# A nanobody against an archaeal superoxide dismutase maturation protease

Target, the nickel-type superoxide dismutase maturation protease from Archaea: MSEDSGDTCLVRINGDSMWPTLRDGDEVECDLGAYEKAPPKVGEIVLSIHPLKSSVRVVKRVTRMNEKGQAILEGDNPDPLATTDSHAFGPVSIHLILGRIVTLDEE

Starting binder, a nanobody of 117 residues: EVQLVESGGGLVQPGGSLRLSCAASGGLSSNYVMGWFRQAPGKEREFVAAIIVKYNRAAYADSVKGRFTISADNSKNTAYLQMNSLKPEDTAVYYCAKENFVVDDDWGQGTLVTVSS

Predicted structure:
């Protein structure tokens, strides 16, 4: 039971797009309530519905917010072949962002 | 284990409306995500809509935005999909799912929606 403003769920990281910040197989908490009262901020890592492959979920960092209030999502991995992000699928409406990844674990 | 039962499918003419229901029972947490997905013959399953049930916060695929509305009644652990302005390309088996982000999602058996003139 959470005392915070929202509950969390667990998310398993697949692939290397957030390397070295998050590694393939990591299990991390996602705060589903983080964006109930405020939009995502630059620098936060989010769980989002993929805007073009809607059955796919992505974990990426918000690197910019555009003038329409949409998030630019990018992987942390410097290898451009290791990730598909907003360079390929464009800006993401904040309505598709499910929650914030908590980089400190449940300790 | 979560058990999901969809209902409300059927045959409807283009431009018509249907309302789907998904009742969930079993090991539900206090905060969870319910989704609607659909699969047309010969095609891959695609996302339709999702809702964070505790907050009633919804997300939609672009192809249904403005025509479909997902909602939830947390007291009944039930999600609804109101489908308006239906088109033949909406024809599919519609599945509800409780989304899990660690293991496979929990799925219902599906309900057939046919949009035909």
């Amino acid at each position: 039971m959470s005392e915070d403003s929202g509950d969390t769920c667990l998310v398993r990281i697949n692939g290397d797009s957030m390397w070295p910040t998050l590694r393939d197989g990591d299990e991390v908490e996602c705060d589903l309530g983080a964006y109930e009262k405020a939009p995502p901020k630059v620098g936060e890592i989010v769980l989002s519905i993929h805007p073009l492959k809607s059955s796919v979920r992505v974990v990426k960092r918000v690197t910019r917010m555009n003038e329409k209030g949409q998030a630019i999502l990018e992987g942390d991995n410097p290898d451009p072949l290791a990730t598909t992000d907003s360079h390929a699928f464009g800006p993401v409406s904040i309505h598709l962002i499910l929650g914030r990844i908590v980089t400190l674990d449940e300790e | 284990e979560v058990q999901l039962v969809e209902s409300g499918g059927g045959l409807v003419q283009p431009g018509g409306s249907l309302r789907l229901s998904c009742a969930a029972s079993g090991g539900l947490s206090s905060n969870y995500v319910m989704g609607w997905f659909r699969q047309a013959p010969g095609k891959e399953r695609e996302f339709v809509a999702a809702i964070i049930v505790k907050y009633n916060r919804a997300a939609y695929a672009d192809s249904v935005k403005g025509r479909f509305t997902i909602s939830a009644d947390n007291s009944k652990n039930t999600a609804y999909l109101q489908m308006n302005s239906l088109k033949p390309e909406d024809t599919a088996v519609y599945y509800c799912a409780k989304e899990n982000f660690v293991v496979d999602d929990d799925w219902g058996q599906g309900t057939l929606v046919t949009v035909s003139s």

The site takes in the target's strand from T8 to R12, the strand residues L47 and L98, and the helical H95 and L96. Loops contribute D7, L32, G33, E36 and the stretch around V56 and R57. The nanobody meets this surface with all three CDRs and part of its framework. Numbering is sequential along each chain, with no antibody scheme, and both chains have an R57.

All structures and outcomes here are computed, so any gain or loss in binding is a model's judgment of a predicted interface. Each step changes the template, meaning the best design so far, and is compared with it.

## CDR3 along the target's strand

The first step changes Y to A at position 32 in CDR1 and V to T at position 102 in CDR3. The binder's Y32 has no steady contact, while V102 lies against target L10, V11 and R12 and hydrogen bonds to R12 through its backbone. The variant scores above the starting design and becomes the template. A32 also has no steady contact, and T102 keeps the packing without that hydrogen bond. The binder's N31 gains a bond to the backbone of target T8. Perhaps the smaller residue at 32 lets CDR1 settle, but neither change can be credited alone.

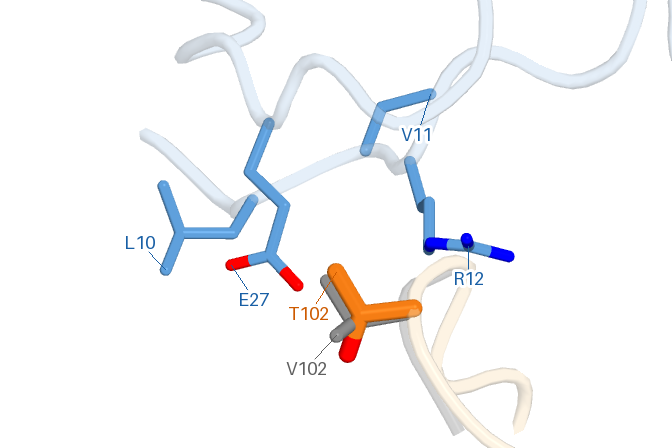
V to T at position 102 beside target L10, V11, R12 and E27, with the old side chain gray, the new one orange and target residues blue. Here and below, any dashes link polar atoms that lie close in one sampled model; the text goes by what most predictions agree on, which may be fewer bonds.

Next come I to Y at position 52 in CDR2 and T to S at position 102. The binder's I52 rests on target L32 and L98, and T102 on the strand from L10 to R12. This pair scores far below the template. The model cannot place the binder with confidence, so there are no new contacts to read. Tyrosine may be too bulky for the two leucines, and serine gives up a methyl group along the strand.

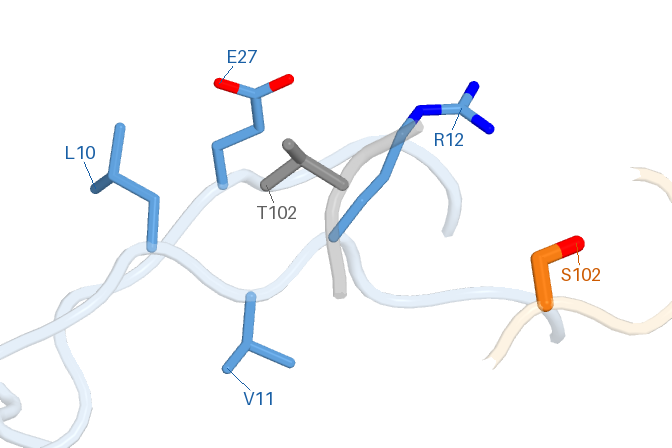
T to S at position 102, with the variant laid onto the earlier design's pose, near target L10, V11, R12 and E27.

## The surface around target L32

The third step changes Y to I at position 55 in CDR2, where the tyrosine hydrogen bonds to target D7 and covers L32, G33 and E36. The result scores far below the template. I55 reaches only E36. The binder's R57 loses its packing and salt bridge with target E36 and its bond to the L32 backbone, gaining one to the I94 backbone. The tyrosine's broad ring and hydroxyl probably both cover this patch and help position the arginine.

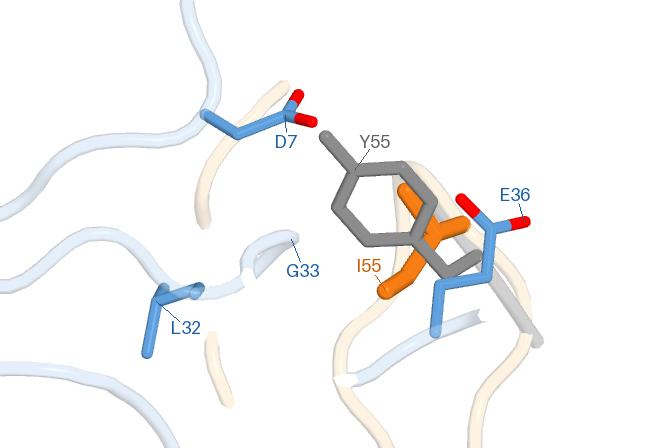
Y to I at position 55, shown with target D7, L32, G33 and E36.

The following step combines I to T at position 52 with Y to W at position 55. The old residues both touch target L32, with I52 extending to L98 and Y55 to D7, G33 and E36. The combination scores far below the template, and no reliable binding arrangement emerges. Threonine brings a hydroxyl to a hydrophobic spot, and tryptophan is larger than tyrosine and lacks its hydroxyl; either could be responsible.

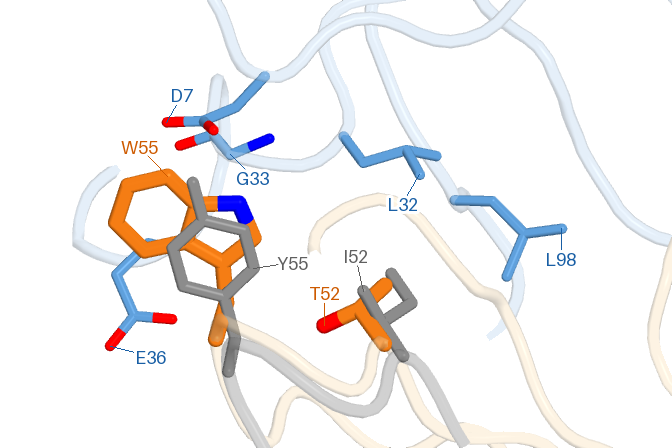
Y to W at position 55 and I to T at position 52, among target D7, L32, G33, E36 and L98.

Step five changes I to V at position 52, over target L32 and L98, and T to L at position 102, over L10, V11 and R12. It scores below the template. V52 keeps L32 but loses L98, while L102 retains its strand contacts and adds target E27. Valine seems too short to span both leucines, though a hydrophobic L102 beside a glutamate may also cost something.

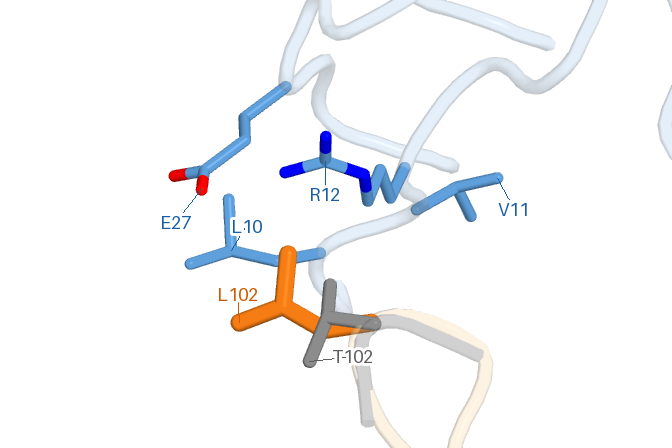
T to L at position 102, alongside target L10, V11, R12 and E27.

In CDR1, the binder's V33 also touches target L32. Changing V to I at position 33 gives a design that scores below the template. I33 touches the same leucine and nothing more, so the contacts do not explain the loss.

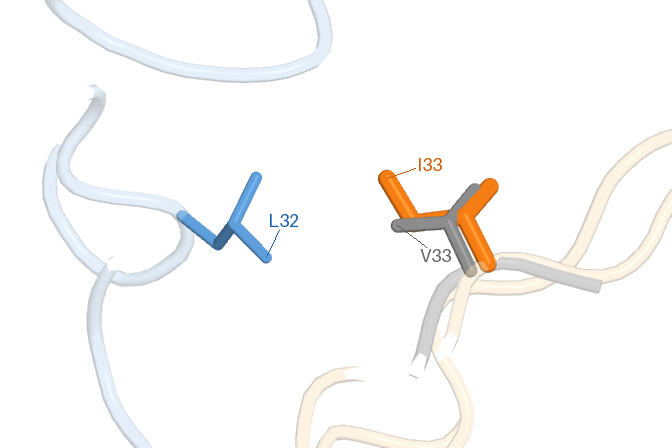
V to I at position 33, next to target L32.

## The charged contacts at target R57 and D7

Step seven changes S to H at position 30 in CDR1 and E to L at position 99 in CDR3. The serine only grazes target G6, and the glutamate forms a salt bridge with target R57. This design scores above the template and replaces it. H30 makes no steady contact, while L99 packs against target R57. That arginine now forms a salt bridge with the binder's D105 and a hydrogen bond with the N100 backbone. The binder's A59 picks up target L96, and V33 lets go of L32. Leucine plausibly suits the arginine's aliphatic stem while another acid takes over the charge, although the two changes are not separated.

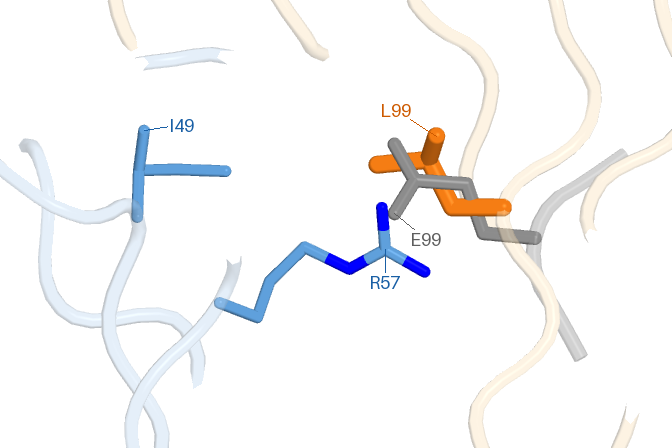
E to L at position 99, with target I49 and R57.

Step eight changes K to Y at position 54 in CDR2 and D to E at position 105 in CDR3. Both old residues form salt bridges, K54 with target D7 and D105 with target R57. The variant scores about level with the template, which stays. Y54 packs against D7, and E105 against target V56. Both bridges are gone, so perhaps these pairings contribute little, or the new packing compensates.

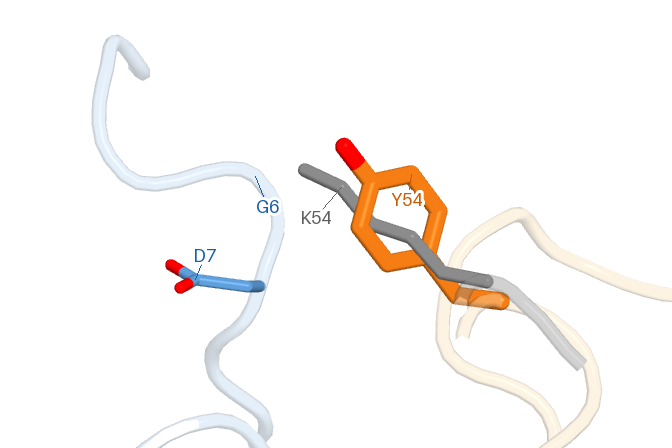
K to Y at position 54, near target G6 and D7.

Then come I to L at position 52, which spans target L32 and L98, and D to S at position 105, which pairs with target R57. Together they score below the template. L52 holds only L32, and S105 has no steady partner. The binder's L99 and W107 gain contact with target V56, and a backbone bond to target R57 passes from N100 to F101. Leucine loses L98 just as valine does, suggesting that isoleucine's shape matters, though S105 may share the blame.

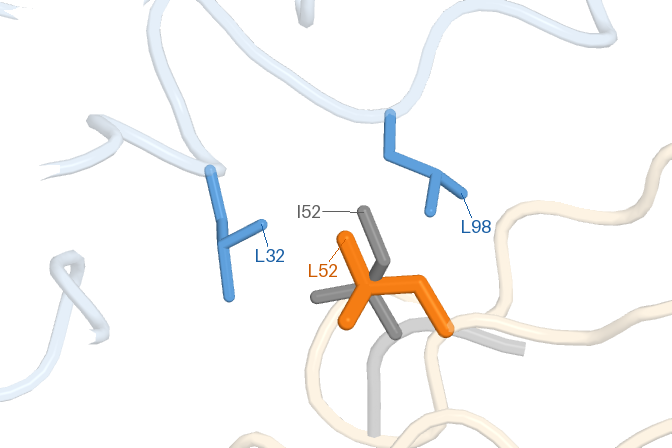
I to L at position 52, with target L32 and L98.

## The aromatic positions of CDR2 and CDR3 and their neighbors

Step ten changes Y to R at position 55 and A to P at position 58. In this template the binder's Y55 bonds to and packs against target D7 and covers L32, G33 and E36, while A58 just brushes H95. The design scores below the template. R55 forms salt bridges with D7 and E36 and touches G33, but leaves L32; P58 still only brushes H95. The binder's R57 loses its bridge to E36, and A59 loses target L96. The new arginine may compete with its neighbor for E36, or proline may distort the backbone.

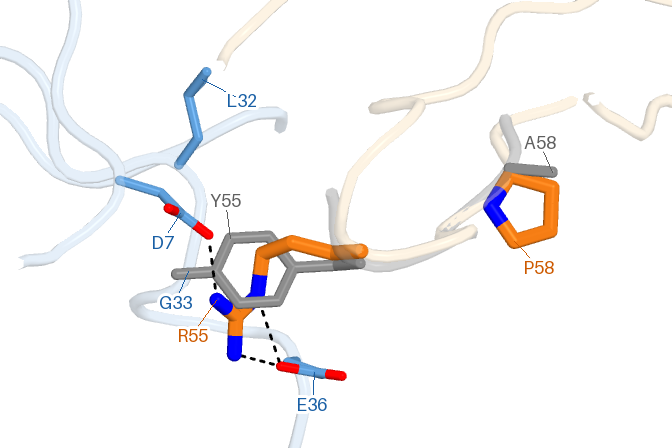
Y to R at position 55 and A to P at position 58, shown with target D7, L32, G33 and E36.

Step eleven changes F to V at position 101 and T to S at position 102. The binder's F101 sits among target C9, V11, L47, R57 and L98 and makes a backbone-to-backbone hydrogen bond with R12, while T102 lies along L10 to R12. The pair scores far below the template, and the binder's placement becomes uncertain. Valine probably underfills this largely hydrophobic pocket, but the serine could contribute too.

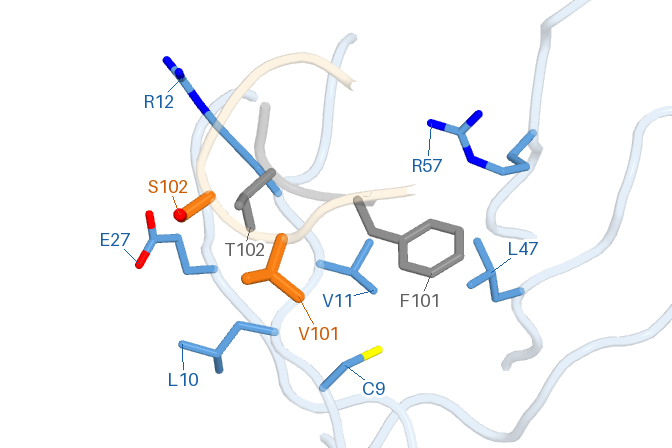
F to V at position 101 and T to S at position 102, with target C9, L10, V11, R12, E27, L47 and R57.

The twelfth step restores two starting residues, H to S at position 30 and T to V at position 102. The histidine has no steady contact, and the threonine rests on target L10, V11 and R12. The variant scores about the same as the template, which is kept. S30 has no steady contact either, and V102 packs on L10 and V11 and regains the backbone bond to R12. Unless the effects cancel, this suggests that the earlier gains owe more to A32 and L99.

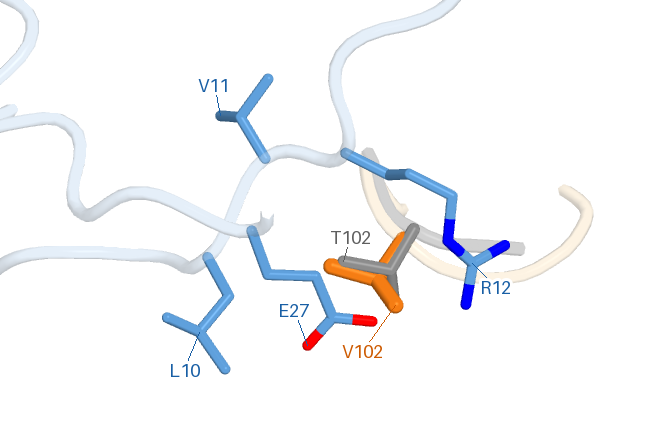
T to V at position 102, beside target L10, V11, R12 and E27.

Next is Y to D at position 55, replacing the ring that contacts target D7, L32, G33 and E36. This scores far below the template. D55 puts a negative charge close to target E36, the binder's R57 loses its bridge to that glutamate, and I52 slips off target L98. Repulsion likely adds to the cost of removing the ring.

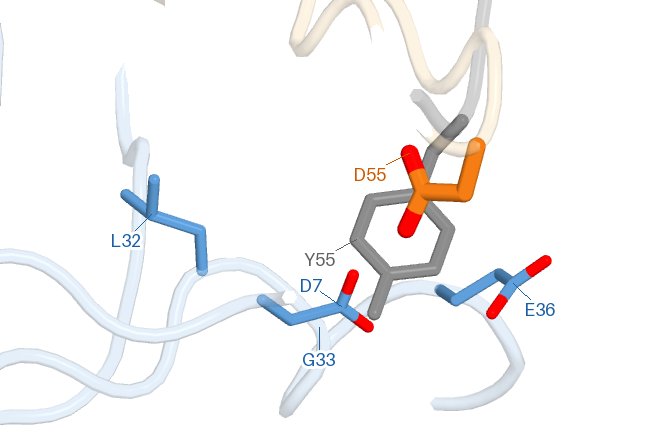
Y to D at position 55, facing target D7, L32, G33 and E36.

Step fourteen pairs Y to R at position 55 with F to I at position 101. The tyrosine covers the target's D7, L32, G33 and E36, and the phenylalanine occupies the pocket of C9, V11, L47, R57 and L98. The design scores far below the template, with no trustworthy model of the complex. The earlier R55 variant loses less and can still be placed, which hints that isoleucine is a poor substitute for the phenylalanine ring.

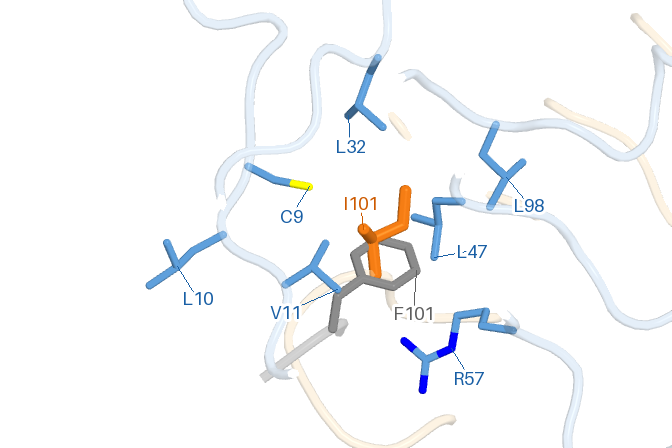
F to I at position 101, among target C9, L10, V11, L32, L47, R57 and L98.

Step fifteen changes I to N at position 52 and F to Y at position 101. Both old residues touch target L98, with I52 also on L32 and F101 filling the pocket by V11 and L47. The result scores far below the template, and the model settles on no convincing orientation. Both changes bring polar groups into hydrophobic surroundings, where they may lack hydrogen-bond partners.

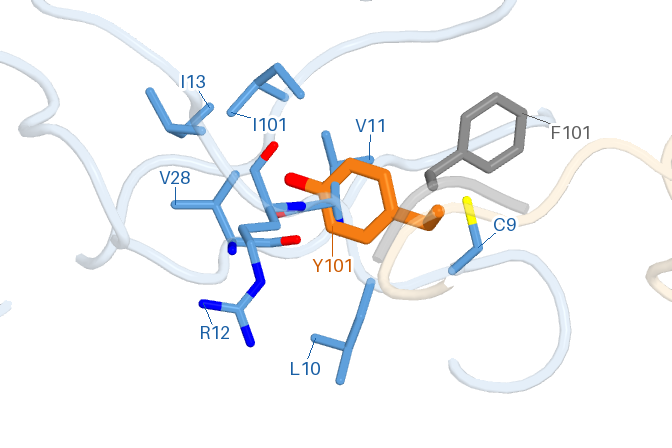
F to Y at position 101, with the variant laid onto the earlier design's pose, near target C9, L10, V11, R12, I13, V28 and I101.

## The base of CDR3

Step sixteen changes D to Q at position 105, where the aspartate forms a salt bridge with target R57. The variant scores above the template and takes its place. Q105 only skims target V56, but the binder's F37 and L99 now pack against that valine, and V33 returns to target L32. The N100 backbone bond and F101 packing with target R57 are lost. Since Q105 itself touches so little, the benefit is probably indirect, perhaps a closer fit around V56.

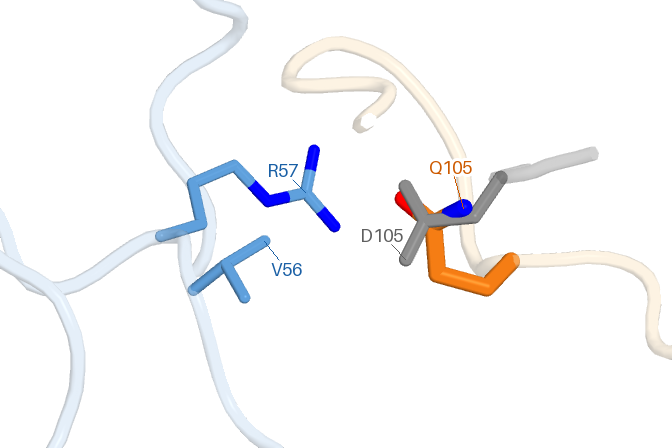
D to Q at position 105, near target V56 and R57.

## The final complex

The best design overall carries H30, A32, L99, T102 and Q105: EVQLVESGGGLVQPGGSLRLSCAASGGLSHNAVMGWFRQAPGKEREFVAAIIVKYNRAAYADSVKGRFTISADNSKNTAYLQMNSLKPEDTAVYYCAKLNFTVDQDWGQGTLVTVSS

It scores far above the starting design, and its predicted interface is moderately confident. In this model, target R57 forms a salt bridge with the binder's D104, and the binder's H30 and N31 hydrogen bond to the target backbone at G6 and T8.

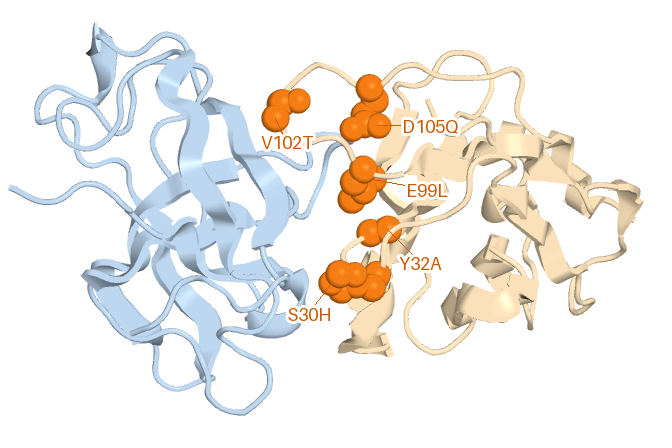
The whole final complex, with the target pale blue, the binder pale orange and the side chains that differ from the start as orange spheres.

## What this target wants

The predictions favor an interface carried by binder positions 52, 55 and 101. The clearest case is tyrosine at 55, covering target L32 and G33, bonding to D7 and apparently helping the binder's R57 pair with E36. They also favor isoleucine at 52, spanning target L32 and L98, and phenylalanine at 101 in the hydrophobic pocket, though every replacement at these two positions comes with a second change.

Around that core, the predictions favor valine at 33, a small β-branched threonine or valine at 102, and glutamine over aspartate at 105. Alanine at 32 and leucine at 99 are likely, but not isolated, contributors. Salt bridges from positions 54, 99 and 105 appear dispensable. The changes to avoid are an acid or an aliphatic residue at 55, a different shape or a polar group at 52 or 101, and, less certainly, serine at 102.